# Minibinder variants against MraZ

The site on the transcriptional regulator MraZ from Verrucomicrobiales poses a problem of mixed chemistry: aromatic and aliphatic side chains lie among acidic and basic ones. Covering nonpolar surface is generally favorable, while taking water away from a charge has a cost, and here a 92-residue helical minibinder faces both. All complexes on this page are models, and the outcomes are predictions drawn from them rather than measurements.

Target sequence: MQYVLVNSKESNDIRLFAGTVQHTLDDNHRVTVPARWRFEGLSELFAVPDPRQPFLILLPDSELKKIVNDLETAEDVEPLVRRQFVRQLFSRATPCPLDRQGRLVLPYEICSGLGLRGEVMLAGGGSRIEVWRPENWYENQTKEENSFANTADRVGL

Starting binder sequence: SLLDLLRYFLDQARQLHYGREPPYSSLILFYLYAEYMLGQEDDPERSAKLKAALADFQEKRQEAAAIKDDDEKRAAVEEVLAAADKVIEIFE

Predicted complex (target, then binder):
């Protein structure tokens, strides 16, 4: 959630969603958010399907606000395009409250369309959590392997 | 339109509340989207009215969230829903 300090609560920590965990959806389409990703006060995430790739994005409310604020200062985006994007972002956002055990119900219609059933991969994407089919996750990793290595060379990693 | 989506979030919150499900995430979406719409308002007098109404909504929402007793919380949520109606009336 706190991913370059994007939430409204004061925090001394930069919090990033990092790492991956494979998880089984239960019969109610629930997934457990790892405890390391559940900062104090996190009570819900908002599910938005990625517009290009076959995964679901889970965002805290502070990240939704940050995206809107960042877009409002993006001078290279026309005002009409900004408004259209914000409308689409909010219309696609589906609330996913966390229960006492840190589980949330993934939206069934979105999951069906993305093939999210049985096993899922939860991947930390910095400011967001990504939910993938494991097969699609590994395929994507393989496809991007050379790009990652080339970029790592350029930035001294 | 922007106002149609704002109404949709309020309608969802209302349906959840009267269906005895927590409306809180839908009310968060209502708040964030209304705050965005307020930022798009050019008229200073209308902007001032919206700012005041949205601040009242947010205060009531936060107060309702802090209530532990179920009956008191449900009554407080009805005040939040009424405050949201006033925000929409000003946008109309």
């Amino acid at each position: 959630m706190q991913y370059v300090l994007v939430n409204s609560k004061e925090s001394n920590d930069i919090r990033l969603f990092a790492g991956t965990v494979q998880h089984t959806l239960d019969d109610n389409h629930r997934v457990t958010v790892p405890a390391r990703w559940r900062f104090e006060g996190l009570s819900e995430l908002f599910a938005v399907p990625d517009p290009r790739q076959p995964f679901l994005i889970l965002l805290p409310d502070s990240e939704l606000k940050k995206i809107v604020n960042d877009l409002e200062t993006a001078e290279d985006v026309e005002p009409l395009v900004r408004r259209q994007f914000v409308r689409q972002l909010f219309s696609r956002a589906t609330p996913c409250p966390l229960d006492r055990q840190g589980r949330l119900v993934l939206p069934y219609e979105i999951c069906s369309g993305l093939g999210l059933r049985g096993e899922v991969m939860l991947a930390g994407g910095g400011s967001r959590i990504e939910v993938w089919r494991p097969e699609n996750w590994y395929e994507n990793q393989t496809k991007e392997e050379n790009s990652f290595a080339n970029t790592a060379d350029r930035v001294g990693l | 339109s922007l106002l149609d989506l704002l109404r949709y979030f309020l309608d969802q919150a209302r349906q959840l509340h009267y269906g005895r499900e927590p409306p809180y995430s839908s009310l968060i979406l209502f708040y964030l989207y209304a705050e965005y719409m307020l930022g798009q308002e050019d008229d200073p007098e209308r902007s001032a009215k919206l700012k005041a109404a949205l601040a009242d909504f947010q205060e009531k929402r936060q107060e309702a969230a802090a209530i532990k007793d179920d009956d008191e919380k449900r009554a407080a949520v009805e005040e939040v829903l009424a405050a949201a109606d006033k925000v929409i009336e000003i946008f109309e």

In the starting model, binder helix 2 lies across target Phe46, Leu64, Val68, Val86, Phe90 and Pro95, and also meets the charged Glu44, Asp61, Lys65 and Glu72. Binder helix 1 rests against target Phe90 and Ser91. Each trial mutates the best design so far and is compared with it.

Trial 1. Carrying Leu2→Asp, the binder is predicted to bind far better than the starting design. In helix 1, the leucine only grazes target Arg87, and the aspartate lightly brushes both Arg83 and Arg87. No salt bridge appears, so the gain may come from longer-range attraction between the new carboxylate and these arginines. The mutation is carried forward.

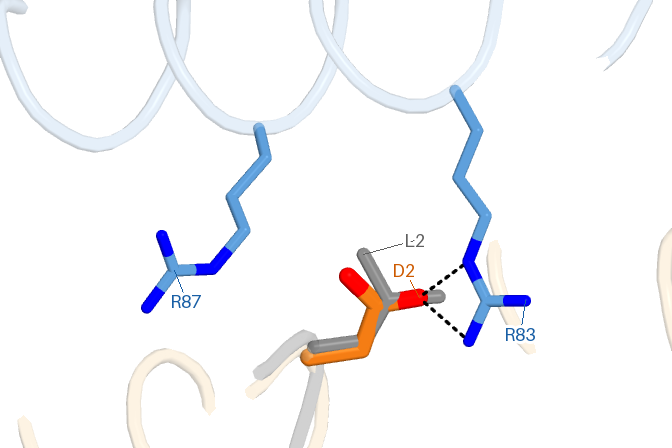
Leu2→Asp beside target Arg83 and Arg87, with the old side chain in gray, the new one in orange and target residues in blue. The close-ups each come from a single predicted structure, whose polar contacts are dashed; a bond that most other predictions lack is treated as absent in the text.

Trial 2. Lys73→Phe is a probable wash in predicted binding. Neither side chain keeps up a contact with the target from this position in helix 4, which may be why exchanging a charge for a ring matters so little. Elsewhere, binder Leu29 picks up target Ala93, without evident benefit. Lys73 stays.

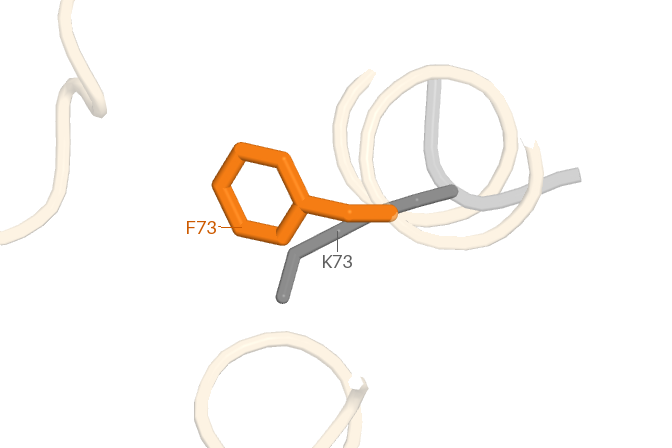
Lys73→Phe, with no target residue near enough to be drawn.

Trial 3. In the Leu29→Glu variant, predicted recognition of the target is far poorer than in the best design so far. The leucine projects from helix 2 onto target Phe46, Phe90 and Pro95, whereas with glutamate the binder cannot be placed reliably. A carboxylate among these nonpolar rings would probably lose its water and find no partner in return. Leu29 is retained.

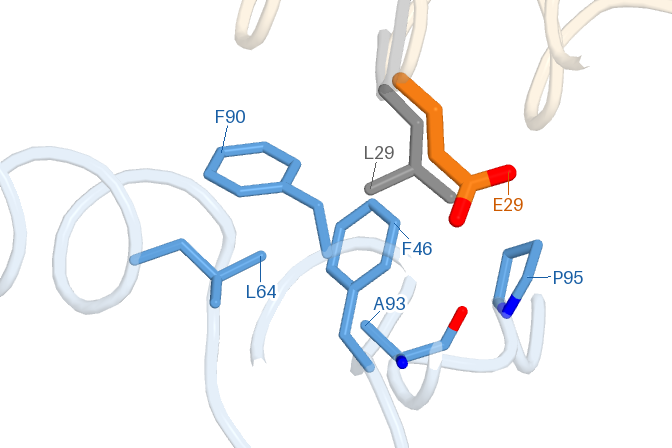
Leu29→Glu among target Phe46, Leu64, Phe90, Ala93 and Pro95.

Trial 4. For the Glu35→Asp variant, computed affinity stays about level. The glutamate, in helix 2, forms a salt bridge with target Lys65, while the shorter aspartate holds no lasting contact. Binder Ser25 also gains a contact with target Glu44. The direct bridge thus seems dispensable, at least when a negative charge remains nearby. The design keeps Glu35.

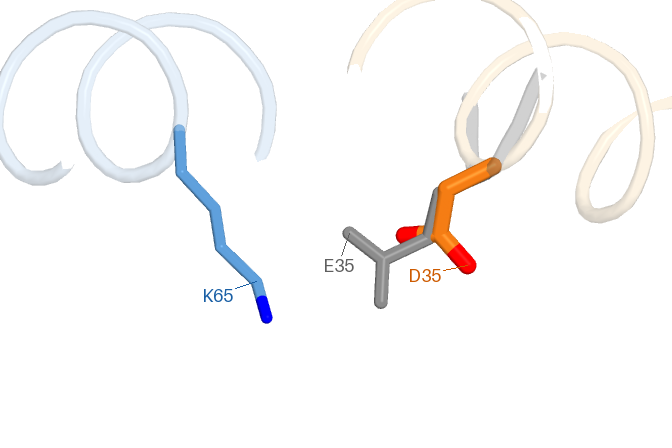
Glu35→Asp with target Lys65.

Trial 5. Predicted affinity for the Glu35→Tyr variant goes down sharply. The tyrosine lies against target Lys65, replacing the salt bridge with packing. Since aspartate gives up that bridge without penalty, the likelier causes are the loss of negative charge or the arrival of a bulky, less polar group. The mutation is dropped.

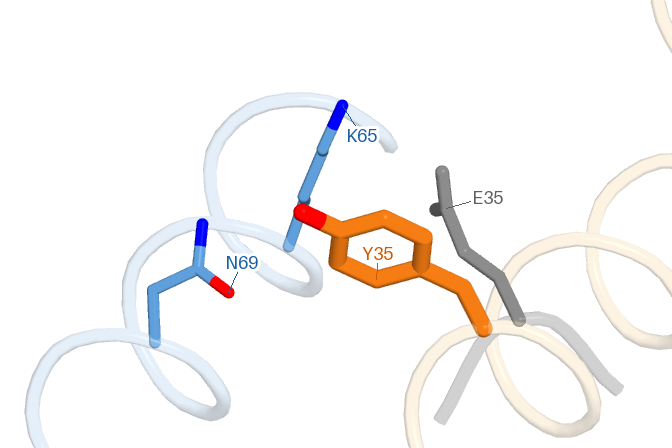
Glu35→Tyr with target Lys65 and Asn69.

Trial 6. Carrying Tyr33→Leu, the modelled complex appears far less stable than that of the best design so far. The tyrosine, one turn along helix 2 from Leu29, rests on target Phe90, and the leucine variant has no dependable placement. Hydrophobic character alone seems insufficient, perhaps because leucine lacks the reach and flat face of an aromatic ring. Tyr33 stays.

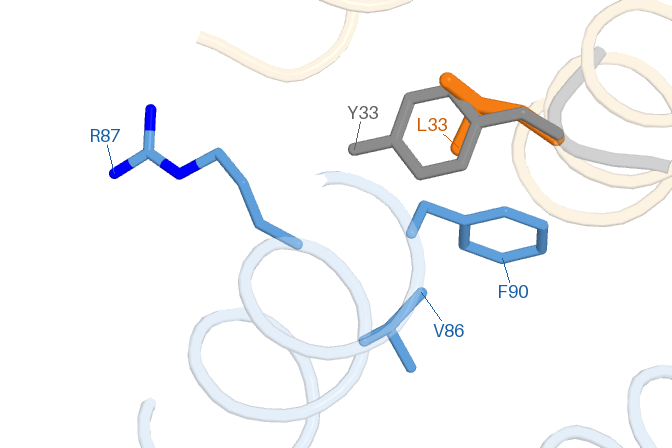
Tyr33→Leu with target Val86, Arg87 and Phe90.

Trial 7. Carrying Glu35→Trp, the binder is impaired in predicted binding. The indole spreads over target Lys65, Val68 and Asn69, where glutamate pairs with Lys65 alone. The broader contact apparently does not make up for removing an acid from beside the lysine, although the loss is smaller than with tyrosine. Glu35 is kept.

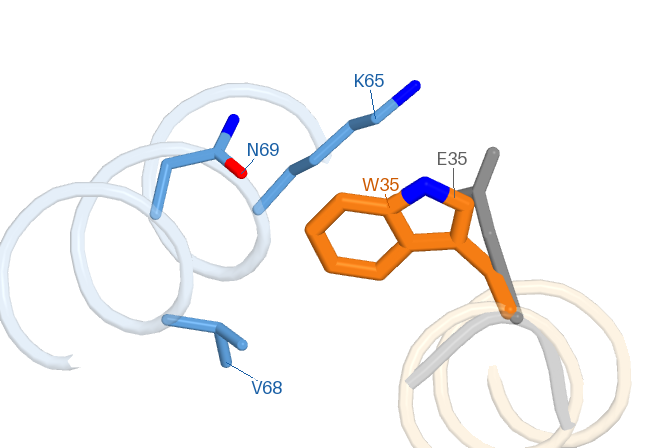
Glu35→Trp with target Lys65, Val68 and Asn69.

Trial 8. Tyr8→Arg is a probable improvement in modelled binding. Neither residue at this helix 1 position touches the target consistently, so the contacts do not explain the result. Arginine generally favors helices and is well solvated, which could benefit the binder itself. Arg8 joins Asp2 in the best design so far.

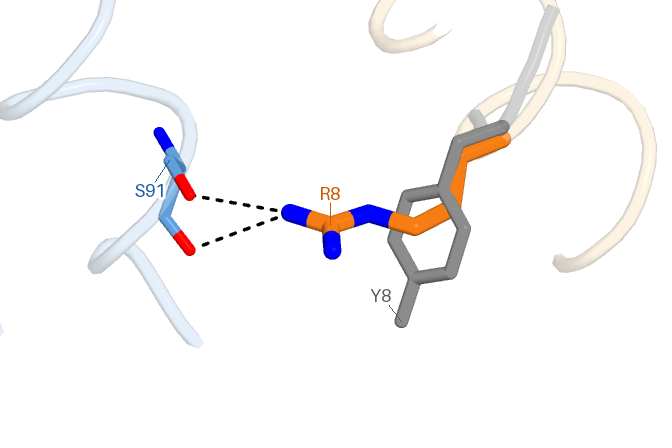
Tyr8→Arg with target Ser91.

Trial 9. In the Leu29→Arg variant, computed recognition of the target is far poorer. The leucine's fit against target Phe46, Phe90 and Pro95 gives way to a complex of uncertain geometry. With charges of both signs disfavored, the likely requirement is a nonpolar side chain that matches this patch. The mutation is set aside.

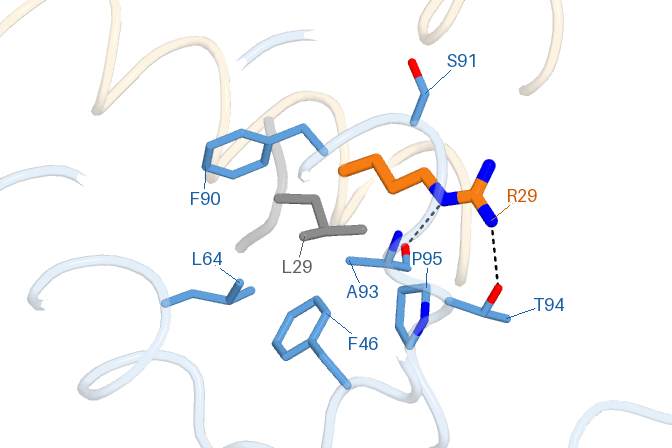
Leu29→Arg among target residues including Phe46, Leu64, Phe90 and Pro95.

Trial 10. For the variant with Leu29→Val and Tyr33→Gln, expected affinity falls steeply. Both original residues contact target Phe90, with the leucine also covering Phe46 and Pro95, and the double mutant cannot be positioned with confidence. Valine is shorter and less suited to a helix, and glutamine has no ring. Either could contribute, and this trial cannot separate them. Neither is kept.

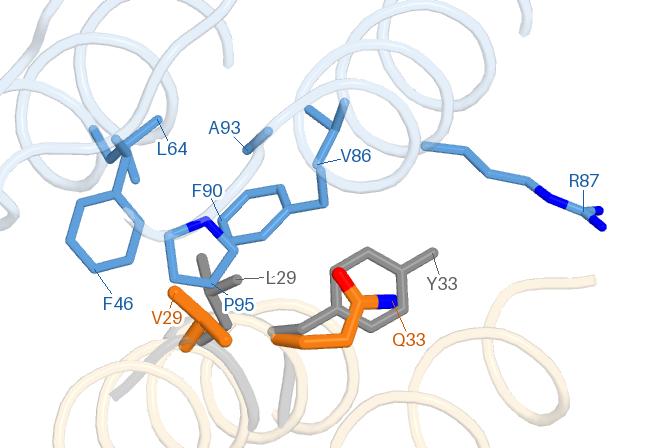
Leu29→Val and Tyr33→Gln laid onto the earlier design's pose, with target residues including Phe46, Val86, Phe90 and Pro95.

Trial 11. Predicted affinity for the variant with Phe9→Gln and Ser26→Gln goes up. In helix 1, Phe9 sits against target Phe90, which Gln9 only skims. In helix 2, Ser26 hardly reaches target Pro95, whereas the longer Gln26 settles onto it. Binder Leu29 also gains target Ala93, while binder Ser25 loses Pro95. Closer packing along helix 2 may outweigh the lost aromatic contact, but neither mutation can be credited alone. Both are carried forward.

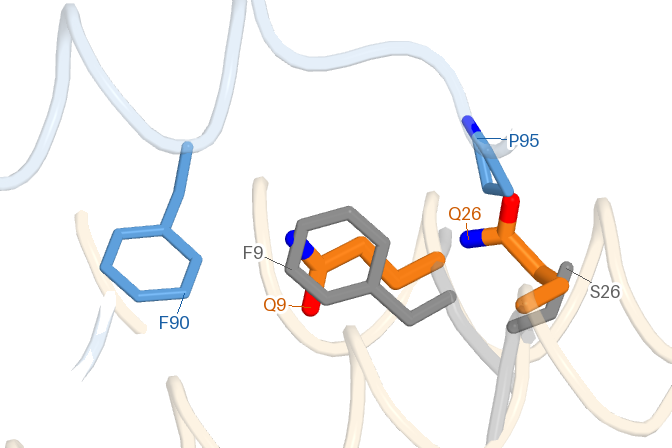
Phe9→Gln and Ser26→Gln with target Phe90 and Pro95.

Trial 12. Carrying Leu5→Gly and Leu29→Tyr, the modelled complex appears much less stable. Beforehand, Leu5 in helix 1 covers target Arg87, Phe90 and Ser91, and binder Leu29 covers target Phe46, Phe90, Ala93 and Pro95. Afterward, no trustworthy arrangement emerges. Glycine removes a side chain and may loosen the helix, while tyrosine may crowd the patch, but their shares of the loss are unknown. Both leucines stay.

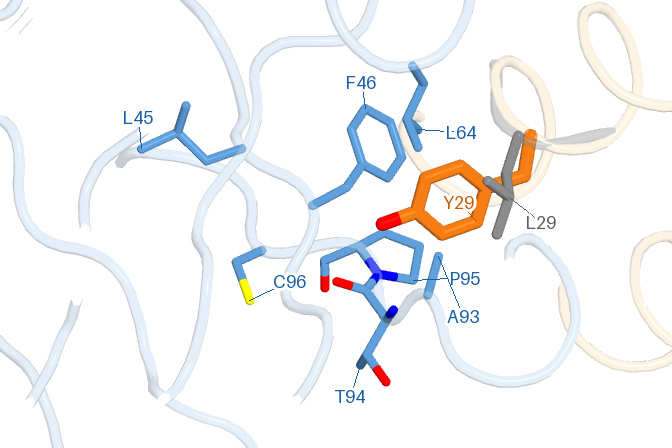
Leu29→Tyr laid onto the earlier design's pose, with target residues including Phe46, Leu64, Ala93 and Pro95.

Trial 13. Carrying Leu29→Ser, the binder is greatly impaired in predicted binding. Leucine spans target Phe46, Phe90, Ala93 and Pro95, and with serine the binder's position becomes uncertain. Serine is small and neutral, so buried charge and crowding cannot account for every loss at this position. The leucine's own nonpolar packing probably matters, and it is retained.

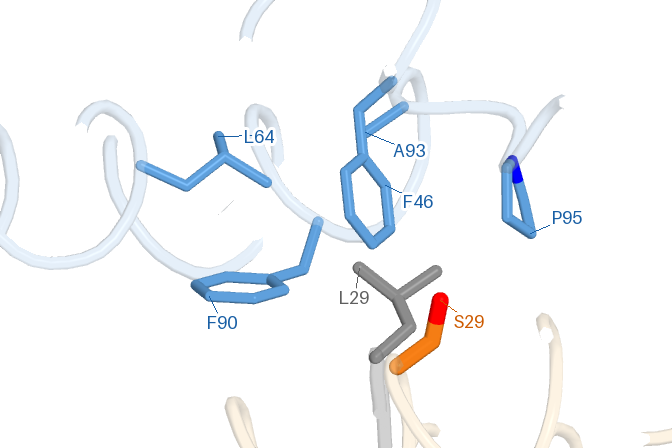
Leu29→Ser among target Phe46, Leu64, Phe90, Ala93 and Pro95.

Trial 14. Ser25→Asn is a probable impairment in computed binding, and a large one. The serine in helix 2 touches target Glu44, and the asparagine reaches both Glu44 and Pro95. Meanwhile, binder Gln26 loses its hold on Pro95, and binder Asp2 gains target Arg83. The larger side chain may displace its neighbor, though these modest shifts do not clearly explain so large a drop. Ser25 stays.

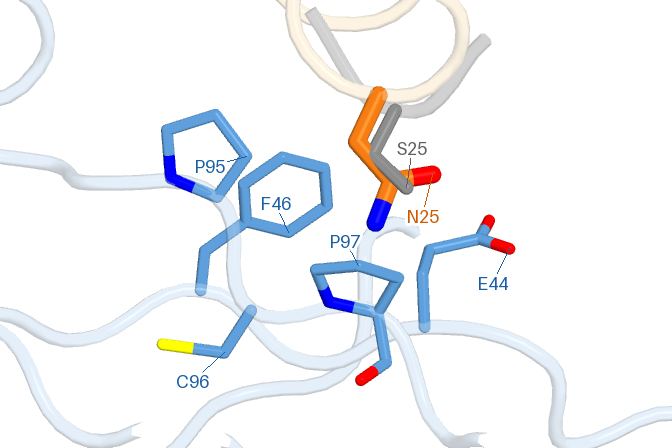
Ser25→Asn with target Glu44, Phe46, Pro95, Cys96 and Pro97.

Trial 15. In the Glu35→Leu variant, predicted recognition is far poorer than in the best design so far. The salt bridge to target Lys65 becomes a glancing touch, and binder Ser25 regains target Pro95. Like tyrosine and tryptophan, leucine puts an uncharged, hydrophobic group beside the lysine, and the shared decline suggests a preference for an acid. The mutation is dropped.

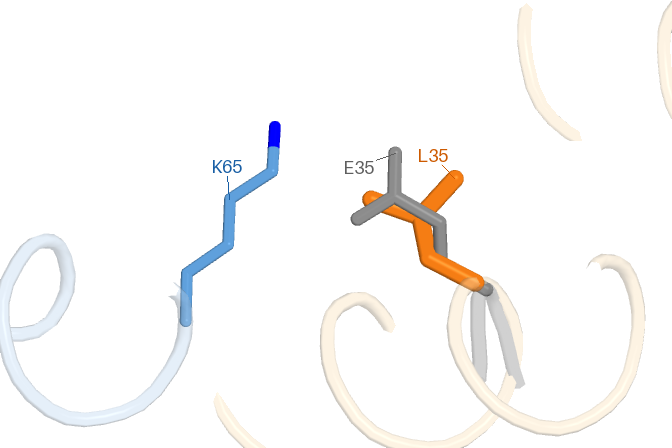
Glu35→Leu with target Lys65.

Trial 16. For the variant with Asp2→Ser and Tyr36→Arg, modelled affinity falls a long way. Asp2 lies at the edge of target Arg87, and Tyr36 in helix 2 rests on target Val68 and Val86, but the variant yields no reliable binding geometry. It removes an acid near the target's arginines and brings a positive charge to the valines. Either change could be costly, and neither is isolated or kept.

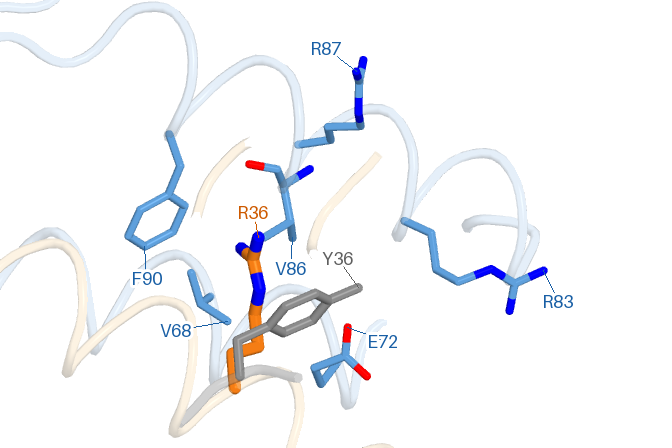
Tyr36→Arg laid onto the earlier design's pose, with target Val68, Glu72, Arg83, Val86, Arg87 and Phe90.

The best design overall comes from trial 11 and carries Leu2→Asp, Tyr8→Arg, Phe9→Gln and Ser26→Gln. It is predicted to bind far better than the starting design, and its interface is modelled with confidence.

Final binder sequence: SDLDLLRRQLDQARQLHYGREPPYSQLILFYLYAEYMLGQEDDPERSAKLKAALADFQEKRQEAAAIKDDDEKRAAVEEVLAAADKVIEIFE

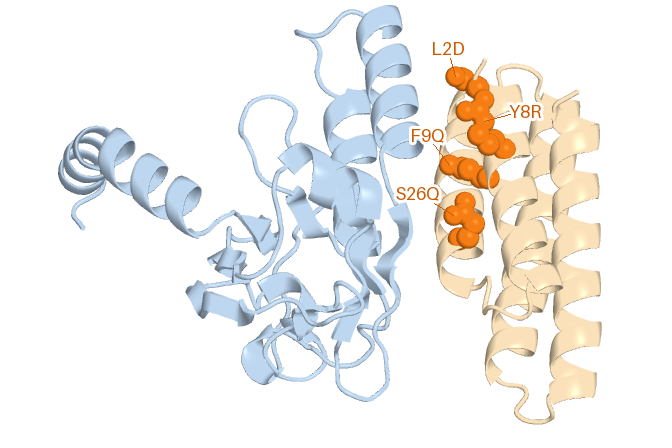
The whole final complex, with the target in pale blue, the binder in pale orange and side chains that differ from the start as orange spheres.

The predictions favor a binder that lays a nonpolar helical face over target Phe46 and Phe90. The clearest preference is for leucine at binder position 29, where charged or small polar replacements are strongly disfavored. Position 33 favors aromatic tyrosine over leucine. Binder Leu5 and Tyr36 extend the packing, though they are mutated only alongside other residues. Binder Ile28 and Leu32 also pack in the model but are untested, as are the hydrogen bonds from binder Gln40 to target Glu72 and from binder Ser1, through a backbone contact, to target Arg87.

Around that face, the predictions favor polar binder residues: aspartate at position 2 near the target's arginines, either acid at 35 near target Lys65, and a small serine at 25. Arginine at 8 and the paired glutamines at 9 and 26 are also favored, for less certain reasons. The changes to avoid are charge in the nonpolar center, loss of the ring at 33, asparagine at 25, and hydrophobic residues at 35, even one that touches more of the target.